User: What surface of this target, a DUF4325 domain-containing protein from Bacteroidota, does the minibinder cover?

Target: MEEFKITIAEDFSSTPGGRWKQLGPNSGEEFYETLLLTKYEDAVKAGEKLHIYLDGAKSYPSSFLDQSFGELGRAKGEKNVDAVICFHTTIFDWVIDYVKNQIWFKK

Starting binder: SERLRRLENRTAAKLIRRVRRRHETGLTDEKVNSLVQTLIYKLTGEPDGGLDEAVLARLAQRVREAIAELRAA

The predicted pose of the binder on its target:
């Protein structure tokens, strides 16, 4: 029925852009507003994990990550989001580390 | 700035040495981009390190040229 996953390159864009919609296409703001938030809320409602696949994208600007996963953490609580989201990658391990350790749980 | 130029050159040199030592001729463009951001993140705590997109692209291209030289040898 419902899939609780996002493959960013296929479901949103293979070329993630910057922070804000007005600065250009494929922004973190756009990704958050049009896909990430709703999928997260659906997964929580179902009691399921949300699976995020990072491979296939050209790269990930830090501002994209700040305004998508960072905004989600600020809106829903970083511990809550970390408990629900499962990241999957073969080449973007730095993204997972950056999101968890520099955005959600910065000391 | 001189600091940013040193960061670019240091990152490129480290990655080119890695690629040559390991004979990593099969790296995709996406993997090269990821290696650049990974090393900058490790060196500075920020995946872009204060470098703009054009400089990051140039850095990644320098690494890709080294890979191409290995493939041709």
């Amino acid at each position: 029925m419902e899939e609780f996953k996002i493959t960013i390159a296929e479901d949103f864009s293979s070329t993630p852009g910057g922070r804000w919609k007005q600065l250009g296409p494929n922004s973190g703001e756009e990704f958050y507003e049009t896909l990430l938030l709703t999928k997260y809320e659906d997964a929580v409602k179902a009691g399921e994990k949300l699976h995020i696949y990072l491979d296939g994208a050209k790269s990930y600007p830090s501002s994209f990550l700040d305004q998508s996963f960072g905004e989600l953490g600020r809106a829903k609580g970083e511990k809550n989001v970390d408990a629900v989201i499962c990241f999957h990658t073969t080449i973007f391990d730095w993204v997972i580390d950056y999101v968890k350790n520099q955005i959600w749980f910065k000391k | 700035s001189e600091r940013l130029r040193r960061l670019e050159n240091r990152t490129a040199a480290k990655l080119i040495r890695r690629v040559r030592r390991r004979h990593e001729t099969g790296l995709t463009d996406e993997k090269v981009n990821s290696l650049v951001q990974t090393l900058i993140y490790k060196l500075t705590g920020e995946p872009d390190g204060g470098l703009d997109e054009a400089v990051l692209a140039r850095l990644a291209q320098r690494v890709r040229e080294a890979i191409a030289e290995l493939r041709a040898a």

Expert: It covers target loops around Lys58, Tyr60, Ile91 and Phe92, plus the helical residues Ser62, Trp94, Asp97, Tyr98 and Gln102. The binder meets them with its second helix and the following loop. All structures and outcomes here are computed predictions, not laboratory measurements. Each candidate is compared with the parent, the best design so far.

User: What does the binder mutation E30V do?

Expert: It is predicted to destabilize the complex severely. Glu30, on helix 2, rests against target Lys58, whereas the valine candidate has no reliable placement. Losing a negative charge beside lysine may contribute.

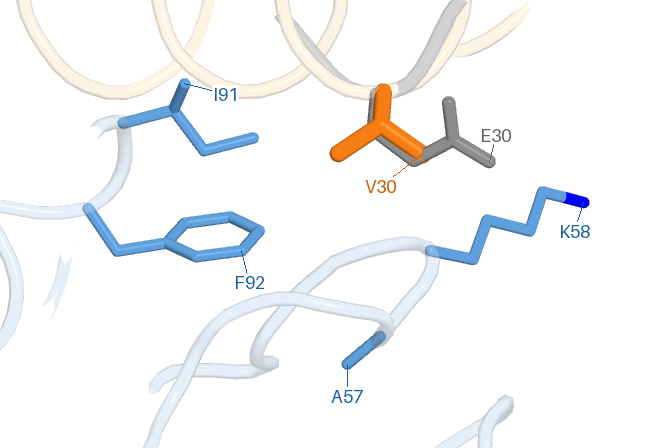
E30V overlaid on the parent's pose, with the old side chain gray, the new one orange, and target Ala57, Lys58, Ile91 and Phe92 blue. Here and below, any dashes link polar atoms that lie close in one sampled model; only those that persist from model to model count as bonds in the text.

User: And Y41W, further along that helix?

Expert: This scores far below the parent. Tyr41 hydrogen-bonds to target Asp97 and lies against Asp97, Tyr98 and Gln102. Tryptophan is bulkier and lacks the hydroxyl, which may explain why no convincing complex emerges.

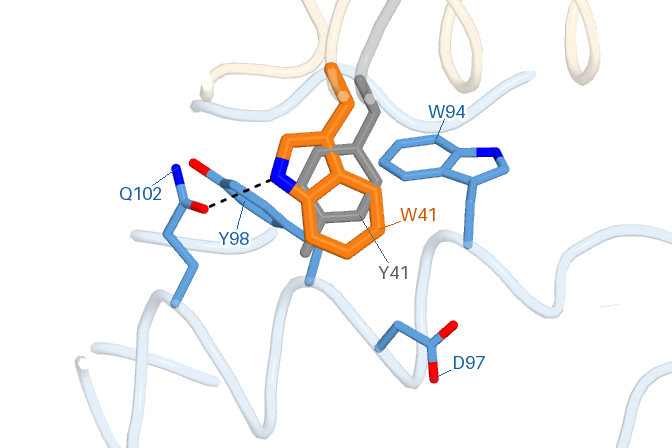
Y41W beside target Trp94, Asp97, Tyr98 and Gln102.

User: What about E30W, S34I and Y41H together?

Expert: Predicted binding diminishes sharply, and the pose becomes uncertain. Binder Ser34 normally touches target Phe92 and hydrogen-bonds to the Ile91 backbone, a bond isoleucine's side chain cannot make. The other mutations also alter contact residues, so blame cannot be assigned.

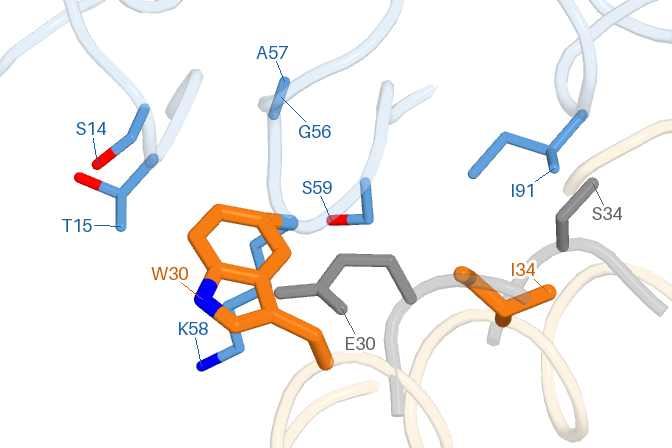
E30W and S34I near target Ala57, Lys58, Ser59 and Ile91.

User: How does L56F fare?

Expert: It scores far below the parent, with no dependable pose. Leu56, on helix 3, has no consistent target contact, so contacts do not explain this. Perhaps the ring disturbs the binder's own packing.

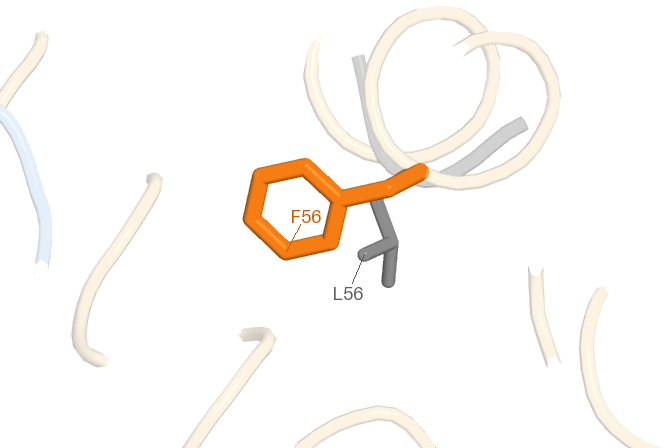
L56F, with no target residue close enough to draw.

User: What happens with E46D in the loop?

Expert: It is predicted to stabilize the complex, and this candidate becomes the parent. Glu46 grazes target Tyr98, while Asp46 brushes Ser62. Nearby, binder Asp48 gains a hydrogen bond to the Ser62 backbone, suggesting that the shorter side chain helps the loop settle.

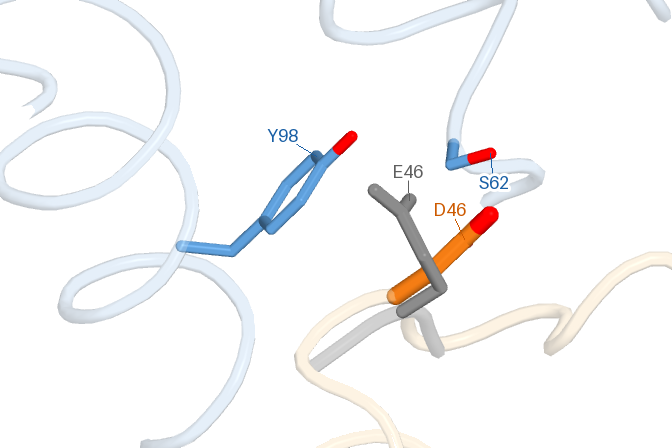
E46D with target Ser62 and Tyr98.

User: And D48N?

Expert: The candidate scores below its parent. Asp48 hydrogen-bonds to both the backbone and side chain of target Ser62, but Asn48 only skims Pro61 and Ser62. In this setting, the amide seems a poorer partner than the carboxylate.

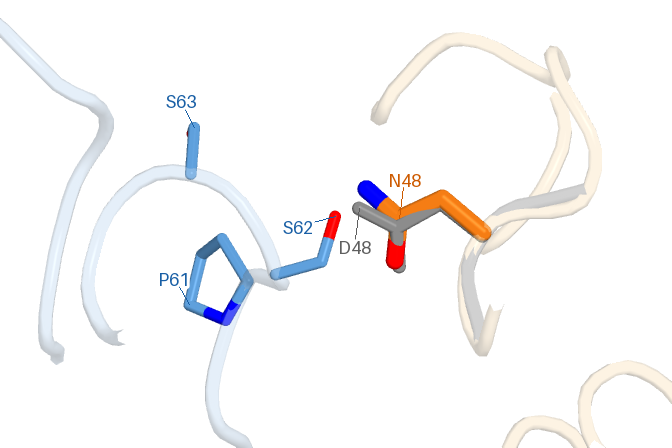
D48N beside target Pro61, Ser62 and Ser63.

User: What about D48L?

Expert: Leucine is predicted to diminish binding greatly, leaving the binder's placement unresolved. Its hydrocarbon side chain cannot reproduce aspartate's hydrogen bonds to target Ser62, a likely reason.

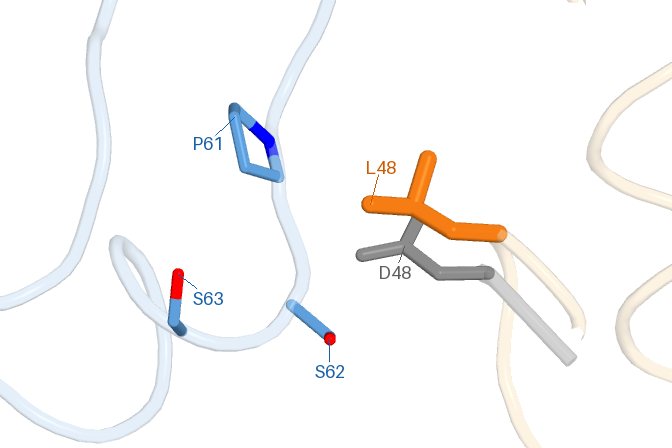
D48L beside target Pro61, Ser62 and Ser63.

User: How does combining E30D, Q37L and P47I turn out?

Expert: It scores far below the parent and yields no trustworthy pose. Binder Gln37 normally hydrogen-bonds to the target's Tyr60 backbone and touches Trp94, while binder Pro47 nestles against Ser62, Trp94 and Tyr98. Losing the amide, losing proline's rigidity or shortening Glu30 could each matter.

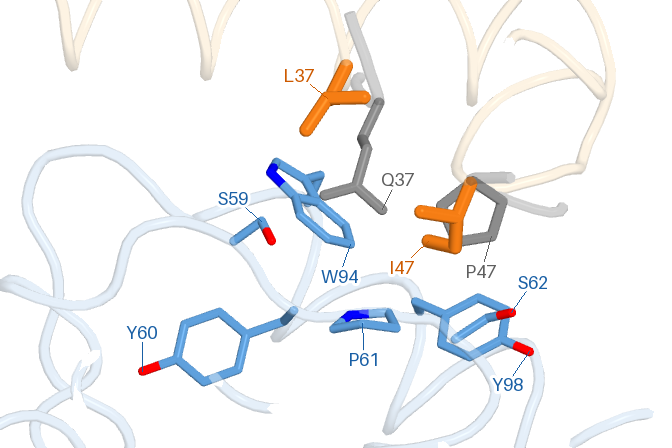
P47I and Q37L near target Tyr60, Ser62, Trp94 and Tyr98.

User: What does Y41F do?

Expert: It is predicted to destabilize the complex. Phenylalanine keeps the contacts with target Asp97, Tyr98 and Gln102 but loses the hydrogen bond to Asp97. Since only the hydroxyl is removed, that bond appears useful.

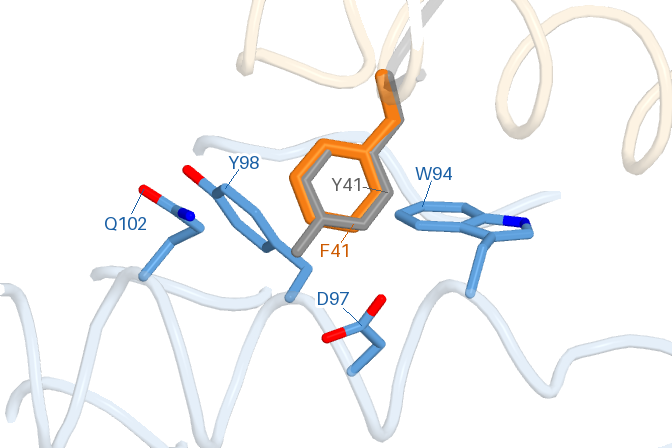
Y41F with target Trp94, Asp97, Tyr98 and Gln102.

User: And D48Q?

Expert: It scores about level with the parent, which stays. Gln48 retains the bond to the backbone of target Ser62, and packing replaces the side-chain bond. Its extra reach over asparagine may help, and a negative charge seems dispensable.

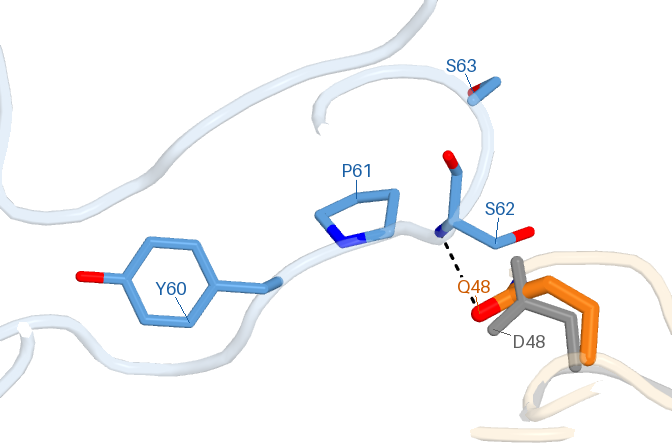
D48Q near target Tyr60, Pro61, Ser62 and Ser63.

User: What comes of E30L, N33W and D48N?

Expert: Together they are predicted to destabilize the complex badly, and no clear arrangement emerges. Binder Asn33 hydrogen-bonds to the target's Lys58 backbone, where tryptophan may not fit. The contacts of Glu30 and Asp48 are also at stake, so the cause is not isolated.

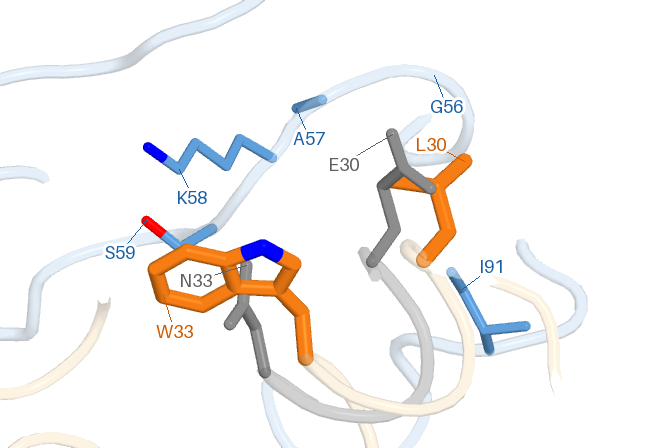
E30L and N33W near target Ala57, Lys58, Ser59 and Ile91.

User: How about Q37F alone?

Expert: Expected binding diminishes steeply, with no credible pose. Phenylalanine cannot make glutamine's hydrogen bond to the target's Tyr60 backbone, and its ring may crowd Trp94.

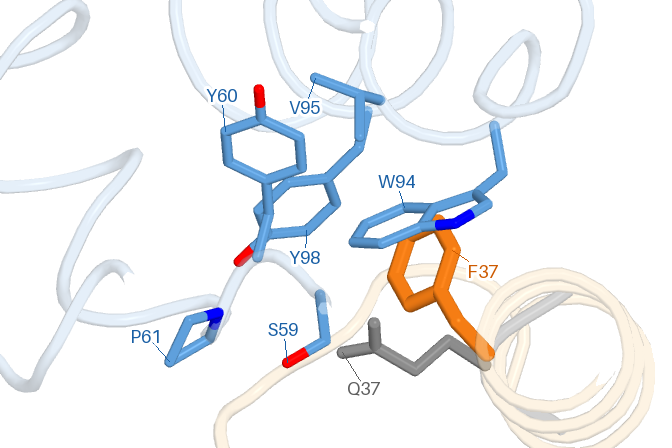
Q37F overlaid on the parent's pose, near target Tyr60, Pro61, Trp94 and Tyr98.

User: And T38K, next door?

Expert: This scores above the parent and replaces it. Like threonine, Lys38 lies against target Trp94, and its long, positively charged side chain may suit the aromatic ring. Binder Ser34 gains hydrogen bonds to Trp94, and binder Asp46 now bonds to Ser62, although Glu30 loses contact with target Lys58.

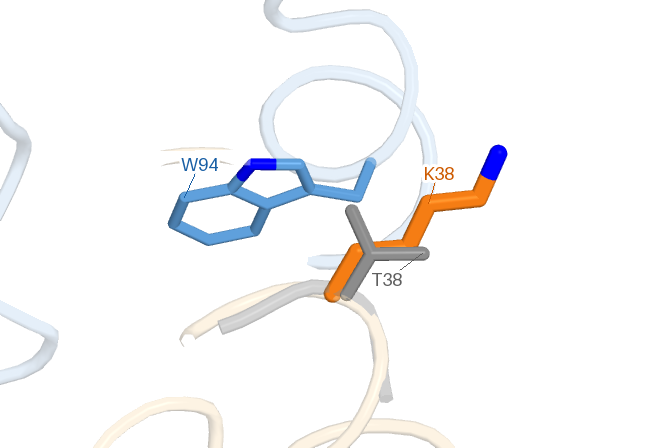
T38K beside target Trp94.

User: What about K31E, D48N and L59I together?

Expert: The trio is predicted to boost binding and is carried forward. Glu31, on helix 2, touches target Ile91 as lysine does. Asn48 keeps the bond to the target's Ser62 backbone but loses the side-chain bond and the packing against Pro61 and Ser62. Binder position 59, on helix 3, has no lasting target contact either way. These contacts do not explain the gain, and no single mutation earns the credit, especially as D48N alone scores below an earlier parent.

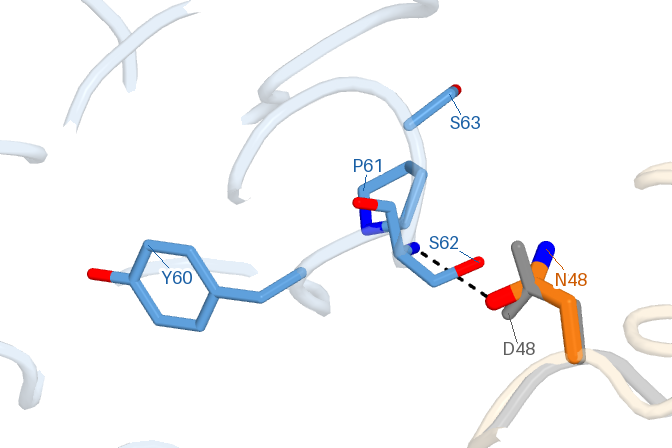
D48N with target Tyr60, Pro61, Ser62 and Ser63.

User: How does E53Y compare?

Expert: It scores below the parent. Both glutamate and tyrosine reach from helix 3 to target Pro61, so the contacts offer no clear reason.

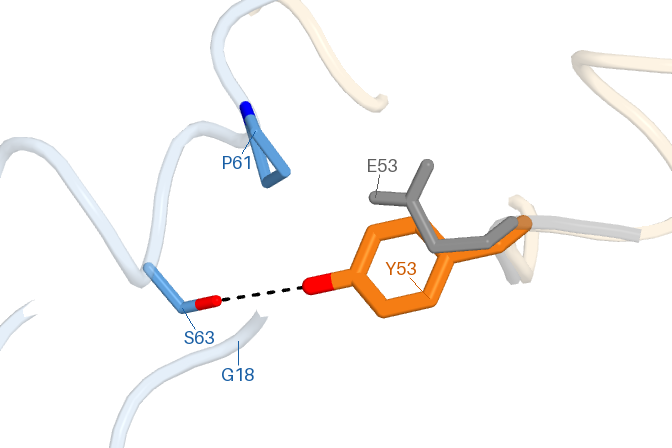
E53Y near target Gly18, Pro61 and Ser63.

User: What does K38I do?

Expert: It is predicted to diminish binding greatly. Isoleucine still touches target Trp94, but binder Ser34 loses its backbone hydrogen bond to that residue. Isoleucine, like threonine, branches near the backbone, which may seat the helix less well than flexible lysine does.

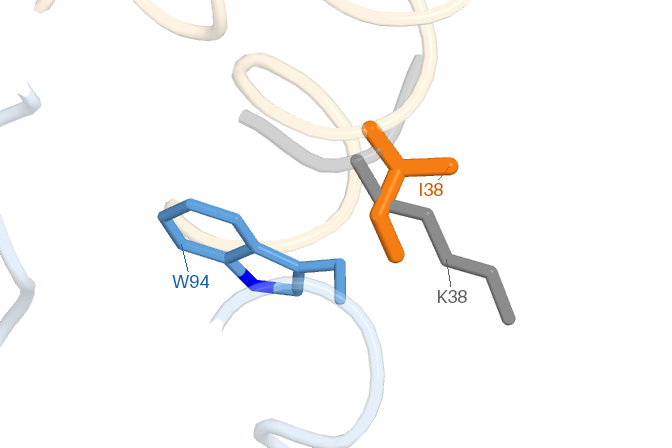
K38I beside target Trp94.

User: Which candidate ranks highest overall?

Expert: The one carrying K31E, T38K, E46D, D48N and L59I. It scores far above the start and has a confidently predicted interface.

Its sequence: SERLRRLENRTAAKLIRRVRRRHETGLTDEEVNSLVQKLIYKLTGDPNGGLDEAVLARIAQRVREAIAELRAA

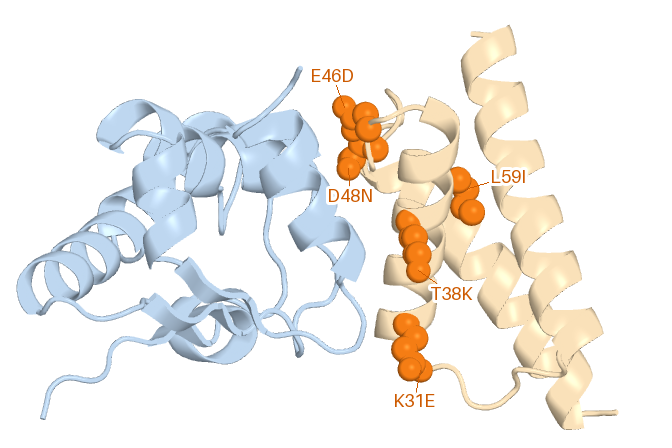
The whole final complex, with the target pale blue, the binder pale orange and side chains that differ from the start as orange spheres.

User: So what does this target want from a binder?

Expert: The predictions favor polar side chains on helix 2 that meet the target's backbone: Asn33 to Lys58, Ser34 to Ile91 and Gln37 to Tyr60. They prefer lysine at binder position 38 against target Trp94, and tyrosine at 41, with its hydroxyl reaching target Asp97.

In the binder's loop, they favor a short Asp46 and a hydrogen-bonding residue at 48, both facing target Ser62, with Pro47 retained between them. Aspartate and glutamine perform alike at 48, while asparagine appears in an improved candidate only alongside Glu31 and Ile59.

They disfavor valine at binder position 30, phenylalanine at 37, isoleucine at 38 and leucine at 48, as well as phenylalanine or tryptophan at 41 and the aromatic replacements at 53 and 56. Although this surface carries aromatic residues, the predictions argue against trading the binder's hydrogen bonds for hydrophobic bulk.